# Antibody Fv variants against an AsnC family transcriptional regulator

The target is an AsnC family transcriptional regulator. The binding site combines helical surface, loops and a short stretch of strand.

Target sequence: MTENFLLDPSDIRVLRVLQRDASQSIAEIARAAGMSQTPCWRRIKKLKEMGVIRQVAAIVDREAVGLGFVAYAFVKLTVPSRENMETFDKLVHHWQEVVTCERITGAVDYLIKVVTEDIKAYDNFLRLKLLDNTLVSDVQSRIVVNTVKDTVALPLRER

Starting Fv: VH: EVQLVQSGAEVKKPGASVKVSCKASGYNFNDYGIHWVRQAPGQGLEWIGYIYPDIDLITYARKFQGRVTMTADTSTSTVYMELSSLRSEDTAVYYCARQDYNPGENRAYWGQGTLVTVSS VL: DVQVTQSPSSLSASVGDRVTITCRSSQSFRRRNGKYFLSWYLHKPGKAPQLLIYEASTRQSGVPDRFSGSGSGTDFTLTISSLQPEDFATYYCQQAVAFRWTFGQGTKVEIK

Folding the sequences together gives this model.
């Protein structure tokens, strides 16, 4: 199978504009990317079809919607076999509080980002969901005190 | 209050299939998995498998792999266990169950049991 | 696969006797806080199994004080300090891990 994700400089310029604000009109996007509207629209369509643009979604301010508590949890499984990791992967997709889940190297098996209203809601998530099973042996939480940077923009380079 | 209510007794011939239902109430059905356990006459408790509704998380005991199928219907809060190619040794009382493992108080909930009789 | 062995397979006892049942799991499974995924169940014919002890040593709410669990690693014990008429039943230990359950073969406690 040949997968070609080679992007030309114009594709990169369009992606940069979209990463900052995808709600703009095609005219505004094209102007910011330094091209006319028709080729801009065609490039955006191609990037979506290729899967380079995975989705377009609003970025919500979590404080404004009452989700003021963020924690990162290091999760260790009782038995970190392939089957048990696949089981954990399925469970985490079920848990709405978990917004990111990554399998990591080292002494623990997963790093998850959990967003809740407050510490009581986080504790309920731990007790009733994350730890309410025989799959997870340990959880170590790191509570976010202040969010210094939180961006979805990737460091795209034209060359 | 959490309750698990099972379908009634079944009589089957060898080679047939049986499908036992377990209707859950008193909790959010999609937040917990259900285990199936049986006890044949004169035998101990034997674990059959586990299903977590609403996602593709199903595990069968090795002994039953290939003969058992578990499904769930979230609209009716019901899990099903189907056992095929029945033999006389499959005669047993079949239970559905849920057990908590949270760091607080743990509880277990069992259905009333369903007698399945396999006879010529 | 996890294997769980109980001893004895059966015993005869009188009301008031102290009864001890042992359970050995082929592997040890616990949380970092030291709590084990090991439970004890009581089962009478015609009734659903009843949870007595979880985390190896914690009594379920409503379970009388005469029931106690102990042990660590792979070796666990259920003790009934003074047997009562309602305690004649079959007892099972259950090892759990990764949503799989393994029951011991059971210990039948009969009236002498």
């Amino acid at each position: 199978m040949t997968e070609n994700f080679l992007l030309d400089p114009s594709d990169i310029r369009v992606l940069r504009v979209l990463q900052r604000d995808a709600s703009q009109s095609i005219a505004e996007i094209a102007r910011a990317a330094g091209m006319s509207q028709t080729p801009c629209w065609r490039r955006i369509k191609k990037l979506k079809e290729m899967g380079v643009i995975r989705q377009v979604a609003a970025i919500v301010d979590r404080e404004a919607v009452g989700l003021g508590f963020v924690a990162y949890a290091f999760v260790k499984l009782t038995v970190p076999s392939r089957e048990n990791m696949e089981t954990f992967d399925k469970l985490v997709h079920h848990w709405q509080e978990v917004v990111t889940c990554e399998r990591i190297t080292g002494a623990v098996d997963y790093l998850i980002k959990v967003v809740t209203e407050d510490i009581k809601a986080y504790d309920n998530f731990l007790r009733l969901k994350l730890l309410d099973n025989t799959l997870v042996s340990d959880v170590q939480s790191r509570i976010v005190v202040n969010t210094v940077k939180d961006t979805v923009a990737l460091p795209l380079r034209e060359r | 209050e959490v309750q698990l209510v099972q379908s009634g007794a079944e009589v089957k011939k060898p080679g047939a299939s049986v499908k036992v239902s377990c209707k859950a109430s008193g909790y959010n059905f999609n937040d917990y998995g259900i285990h199936w356990v049986r006890q044949a006459p004169g035998q101990g408790l034997e674990w059959i498998g586990y299903i977590y509704p609403d996602i593709d998380l199903i595990t069968y005991a090795r002994k039953f792999q290939g003969r058992v199928t578990m499904t769930a219907d979230t609209s009716t809060s019901t899990v099903y266990m189907e056992l095929s190619s029945l033999r006389s040794e499959d005669t047993a009382v079949y239970y559905c169950a849920r057990q908590d493992y949270n760091p607080g108080e743990n509880r277990a909930y069992w259905g009333q049991g369903t007698l399945v009789t396999v006879s010529s | 696969d996890v294997q769980v062995t109980q001893s004895p397979s059966s015993l005869s006892a009188s009301v008031g006797d102290r009864v001890t049942i042992t359970c050995r799991s082929s592997q040890s499974f616990r949380r970092r806080n030291g709590k084990y995924f090991l439970s004890w169940y009581l089962h009478k014919p015609g009734k659903a199994p009843q949870l007595l002890i979880y985390e190896a040593s914690t009594r379920q709410s409503g379970v009388p004080d005469r029931f106690s669990g102990s042990g660590s690693g792979t070796d666990f014990t259920l003790t009934i300090s003074s047997l009562q008429p309602e305690d004649f039943a079959t007892y099972y230990c259950q090892q759990a891990v990764a949503f799989r359950w393994t029951f011991g073969q059971g210990t039948k406690v009969e009236i002498k």

All structures and binding effects here are computed, and none has been tested experimentally. Numbering is sequential along each chain. Binder residues are marked VH or VL, and unmarked residues belong to the target. Each design is compared with the parent, the best design so far.

## 1. VH D100S/Y101K

VH Asp100 sits near the like-charged Asp132. Its CDR-H3 neighbour, VH Tyr101, makes a backbone hydrogen bond to Asp132 and lies against Asp132, Asn133 and Thr134. The predicted effect on binding is unfavorable, and the parent stays.

No reliable pose emerges. Losing the ring may outweigh any relief of charge repulsion, but the two edits are not separated.

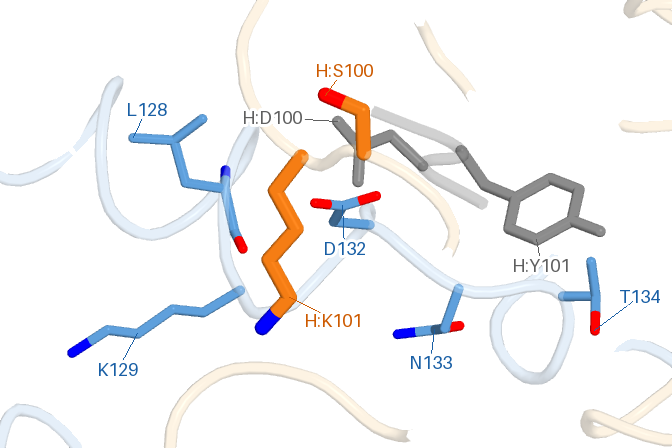
VH D100S/Y101K laid onto the parent's pose near Asp132, Asn133 and Thr134, with old side chains gray, new ones orange and target residues blue. These views use one predicted model apiece and draw its polar contacts as dashes; the text counts only contacts that most of the models share.

## 2. VH Y101F

This edit removes the hydroxyl from VH Tyr101, which rests on the loop from Asp132 to Thr134. For this binder, it is modelled as binding-neutral and is not kept.

Phenylalanine retains the backbone hydrogen bond and covers Asn133 and Thr134, though packing against Asp132 lapses. The hydroxyl appears dispensable.

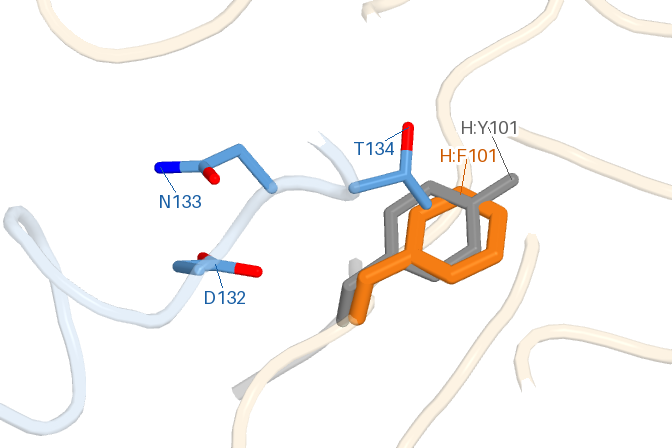
VH Y101F beside Asp132, Asn133 and Thr134.

## 3. VH N102I

VH Asn102 in CDR-H3 touches Asp132 and makes a backbone hydrogen bond to it. With isoleucine here, the predicted hold on the target is much tighter. This design becomes the parent.

VH Ile102 keeps both interactions and also reaches Leu128. VH Glu105 gains a salt bridge to Arg127, while VH Pro103 loses contact with that arginine. Hydrophobic packing against the helical Leu128 plausibly drives the gain, perhaps aided by the new charge pair.

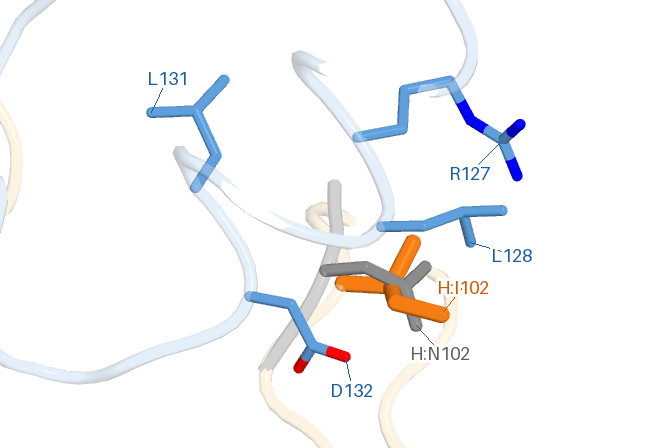
VH N102I with Arg127, Leu128, Leu131 and Asp132.

## 4. VH L57D/E105Q

VH Leu57 in CDR-H2 rests on Thr87, and VH Glu105 pairs with Arg127. The variant shows a large predicted affinity loss and is dropped.

Its placement is uncertain. A carboxylate at a packing position and the removal of a salt-bridging charge could each be costly, and their shares are unknown.

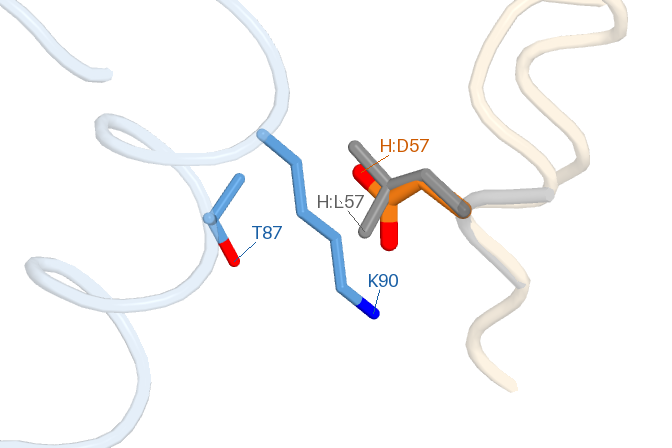
VH L57D laid onto the parent's pose near Thr87 and Lys90.

## 5. VH P103F / VL R31S

VH Pro103 and VL Arg31 both contact Leu131. The arginine, in CDR-L1, also touches Ser137 and hydrogen-bonds to the backbone of Leu131, Asn133 and Val136. In this binder, the pair of edits is expected to reduce binding sharply. The parent stands.

The model finds no dependable pose. Serine is probably too short to replace arginine's hydrogen bonds, while losing proline may loosen CDR-H3. Either could contribute.

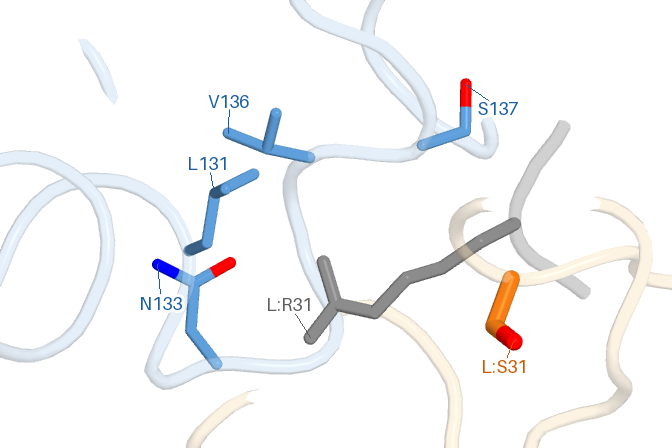
VL R31S with Leu131, Asn133, Val136 and Ser137.

## 6. VL F37A

VL Phe37 in CDR-L1 lies against Thr134. The alanine variant's affinity is estimated to be lower than the parent's, so phenylalanine stays.

Alanine only grazes Thr134, and VL Arg31 loses its packing against Leu131. The ring seems both to cover the target loop and to support the nearby arginine.

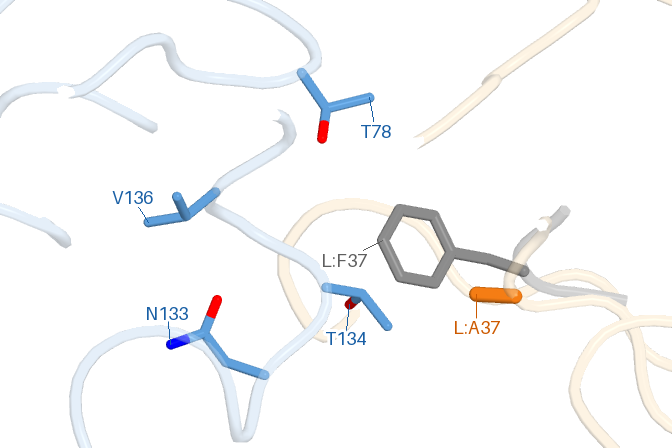
VL F37A with Thr78, Asn133, Thr134 and Val136.

## 7. VL V97F

VL Val97 in CDR-L3 contacts Thr78. Evaluated for its effect on binding, the edit receives a computed call of neutral and is not carried forward.

Phenylalanine meets Val79 instead. VL Phe29 loses its own contact with Val79, and VL Ala98 loses its backbone-to-backbone hydrogen bond with Thr134. The extra bulk apparently just trades one interaction for others.

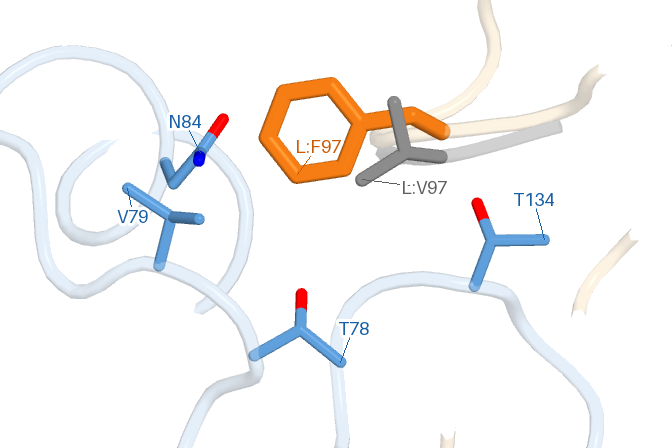
VL V97F with Thr78, Val79, Asn84 and Thr134.

## 8. VH Y101L

Leucine replaces VH Tyr101, the ring lying along Asp132, Asn133 and Thr134. For this binder, the edit is predicted to hinder binding severely, and tyrosine stays.

No trustworthy pose is available. Since phenylalanine is tolerated in design 2, the position probably needs a flat aromatic face, which a branched hydrophobic side chain cannot supply.

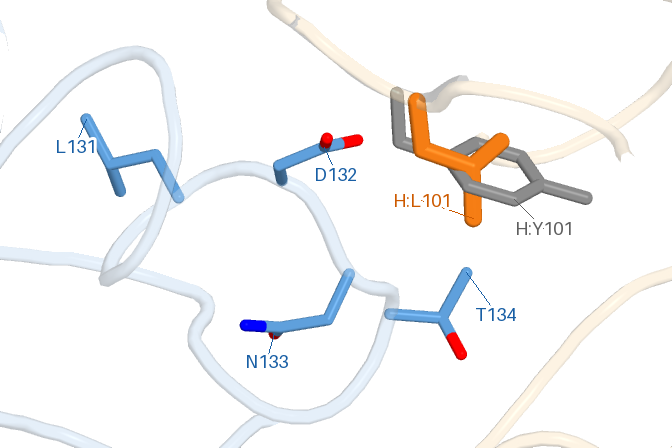
VH Y101L with Leu131, Asp132, Asn133 and Thr134.

## 9. VH P103L

VH Pro103 in CDR-H3 sits against Leu131. With leucine in its place, the modelled hold on the target is looser. The parent is retained.

Leucine finds no stable contact, and VH Ile102 loses its backbone hydrogen bond to Asp132. Proline's constrained backbone likely shapes the loop for its neighbours, which would also fit design 5.

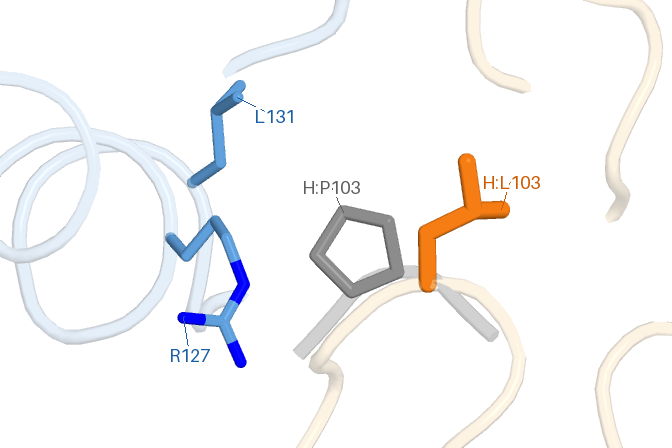
VH P103L near Arg127 and Leu131.

## 10. VH Y50M / VL F99W

VH Tyr50 in CDR-H2 has no persistent target contact. VL Phe99 in CDR-L3 nestles among Thr87, Leu91, Asn133 and Leu135, with a backbone hydrogen bond to Thr134. The variant gives a predicted affinity loss and is set aside.

Methionine likewise makes no lasting contact, and tryptophan gives up Leu91 and Leu135. VH Ile55 gains a backbone hydrogen bond to Lys90, but VH Asn30 loses one to His94, and a salt bridge from VL Arg100 to Glu83 disappears. Tryptophan may fit the leucine patch poorly, though an indirect effect of VH Y50M remains possible.

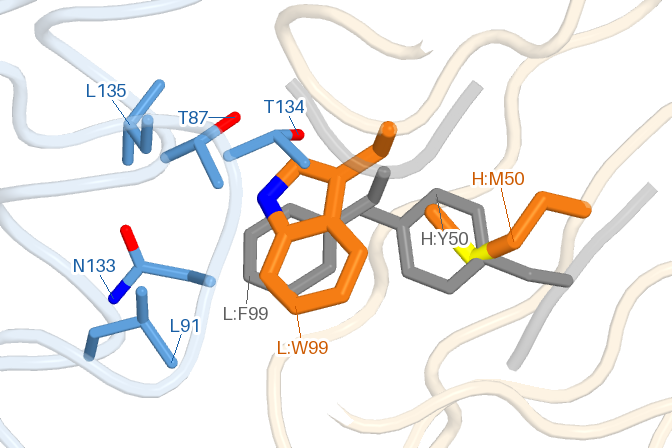
VH Y50M / VL F99W with Thr87, Leu91, Asn133, Thr134 and Leu135.

## 11. VH Y101L / VL F99N

VH Tyr101 and VL Phe99 both engage Asn133 and Thr134, and the latter also reaches Thr87, Leu91 and Leu135. In this binder, replacing both is computed to reduce binding greatly. Neither edit is kept.

The pose is unresolved. VH Y101L alone already causes a large predicted loss, so the cost of a polar asparagine at the leucine patch cannot be judged.

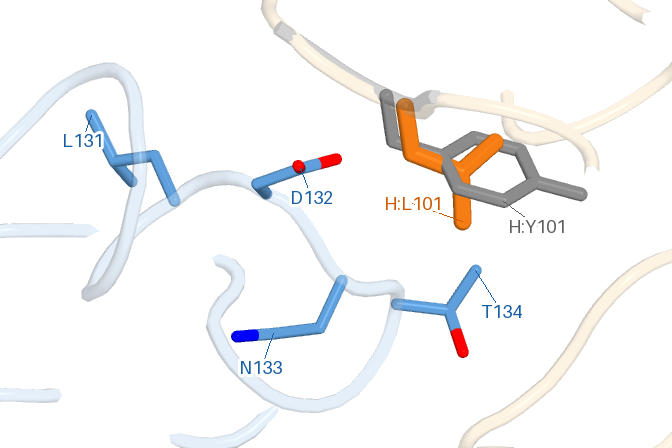
VH Y101L near Leu131, Asp132, Asn133 and Thr134.

## 12. VL R32G

VL Arg32 in CDR-L1 packs against Asp138, forms a salt bridge with it, and pairs backbone to backbone with Ser137. The glycine variant's affinity is estimated to be higher than the parent's, and it becomes the new parent.

Glycine keeps only the Ser137 bond. The links from VH Asn30 to His94 and from VL Arg100 to Glu83 also vanish. The contacts do not explain the gain, though glycine might let the loop meet the strand with less strain.

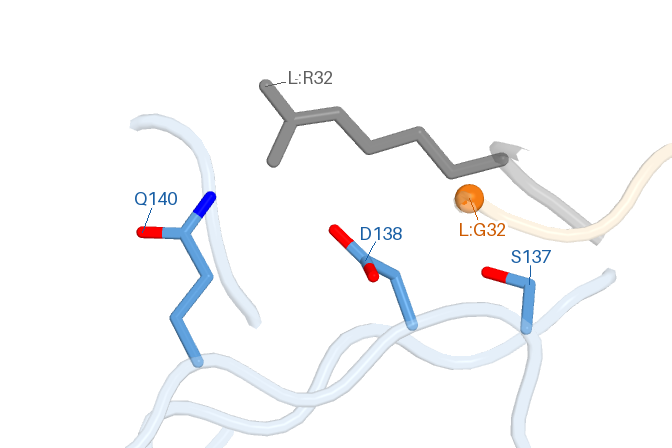
VL R32G with Ser137, Asp138 and Gln140.

## 13. VH D54G / VL R100K

In the parent, VH Asp54 in CDR-H2 touches and hydrogen-bonds to His94, while VL Arg100 in CDR-L3 has no consistent target partner. The predicted effect on binding is favorable, and both edits pass into the new parent.

VL Lys100 forms a salt bridge with Glu83. VH Gly54 merely brushes His94, which now hydrogen-bonds with VH Asp31 and the VH Asn30 backbone. The benefit could come from the charge pair, the rearrangement around His94, or both.

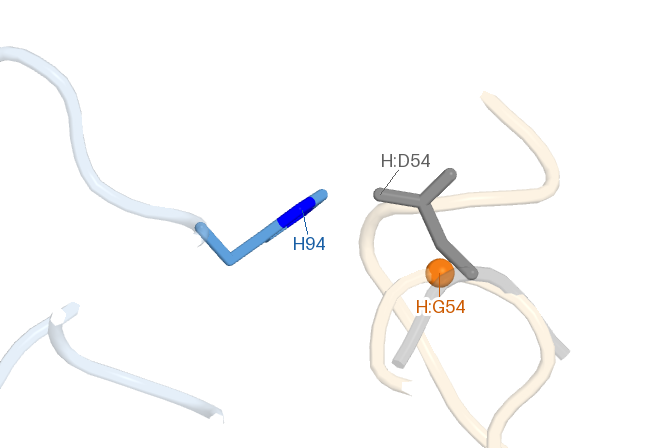
VH D54G beside His94.

## 14. VH Y52F

VH Tyr52 in CDR-H2 leans on Leu91. For this binder, the edit is expected to be binding-neutral, so the parent stays.

Phenylalanine makes the same contact, suggesting that the hydroxyl adds little against this nonpolar partner.

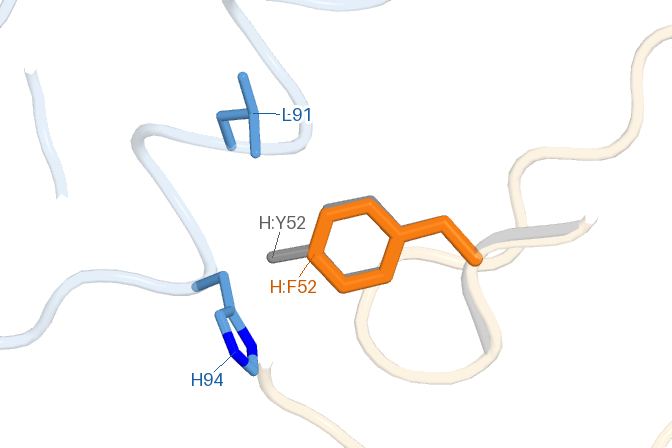
VH Y52F with Leu91 and His94.

## 15. VH I102F

VH Ile102 contacts Leu128 and Asp132, with a backbone hydrogen bond to the latter. With phenylalanine, the predicted hold is looser, and isoleucine is retained.

The hydrogen bond survives, but the ring packs against Arg127 instead, and VH Leu57 leaves Thr87. Neither asparagine nor phenylalanine engages Leu128, so shape probably matters as well as hydrophobicity.

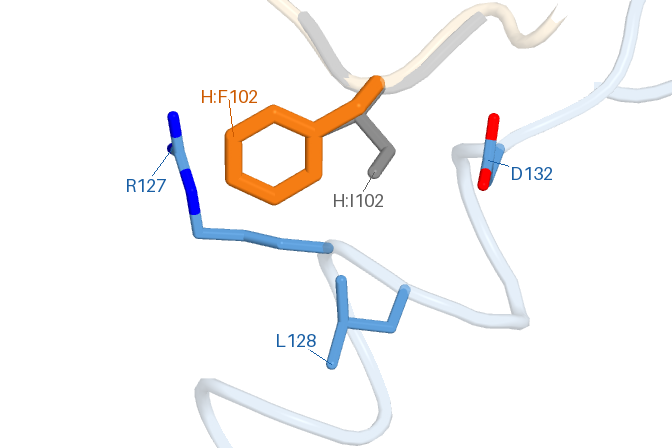
VH I102F with Arg127, Leu128 and Asp132.

## 16. VL R30Q

VL Arg30 in CDR-L1 makes only glancing contact with Ser137. The variant shows predicted affinity parity and is not adopted.

Glutamine is equally peripheral, which likely explains the tolerance. VL Arg31 gains a hydrogen bond to the Asn133 backbone without evident benefit.

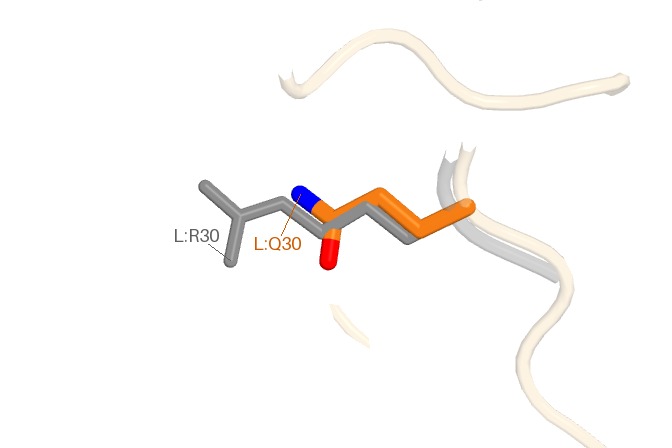
VL R30Q, with no target residue near enough to be drawn.

## The final design and what the target wants

Design 13 is the best overall, with far stronger predicted binding than the start and a confidently modelled interface. It carries VH D54G/N102I and VL R32G/R100K.

Final Fv: VH: EVQLVQSGAEVKKPGASVKVSCKASGYNFNDYGIHWVRQAPGQGLEWIGYIYPGIDLITYARKFQGRVTMTADTSTSTVYMELSSLRSEDTAVYYCARQDYIPGENRAYWGQGTLVTVSS VL: DVQVTQSPSSLSASVGDRVTITCRSSQSFRRGNGKYFLSWYLHKPGKAPQLLIYEASTRQSGVPDRFSGSGSGTDFTLTISSLQPEDFATYYCQQAVAFKWTFGQGTKVEIK

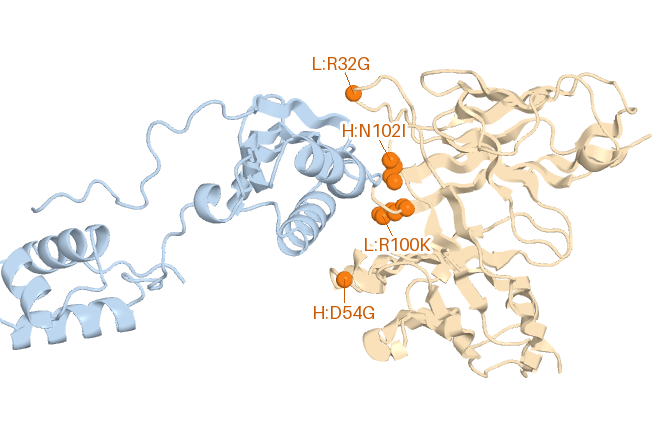
The final complex, with the target pale blue, the binder pale orange and side chains that differ from the start as orange spheres.

The predictions favor close packing along the target from Leu128 to Ser137. In CDR-H3, that means an aromatic ring at VH 101, isoleucine at VH 102 against Leu128, and proline at VH 103. They also favor phenylalanine at VL 37 over Thr134 and glycine at VL 32 beside the strand.

Evidence from paired edits is less certain. It supports keeping VL Arg31 for bonds to the target backbone, VL Phe99 against Leu91 and Leu135, and VH Leu57 with VH Glu105, although the latter's salt bridge is absent from the final model. It also supports combining VH Gly54 with a VL Lys100 that reaches Glu83.

The models are indifferent to the hydroxyls at VH 52 and VH 101, and tolerate the swaps at VL 30 and VL 97. They disfavor stripping aromatic rings from the contacts with the target loop and adding bulk at VH 102 or VH 103.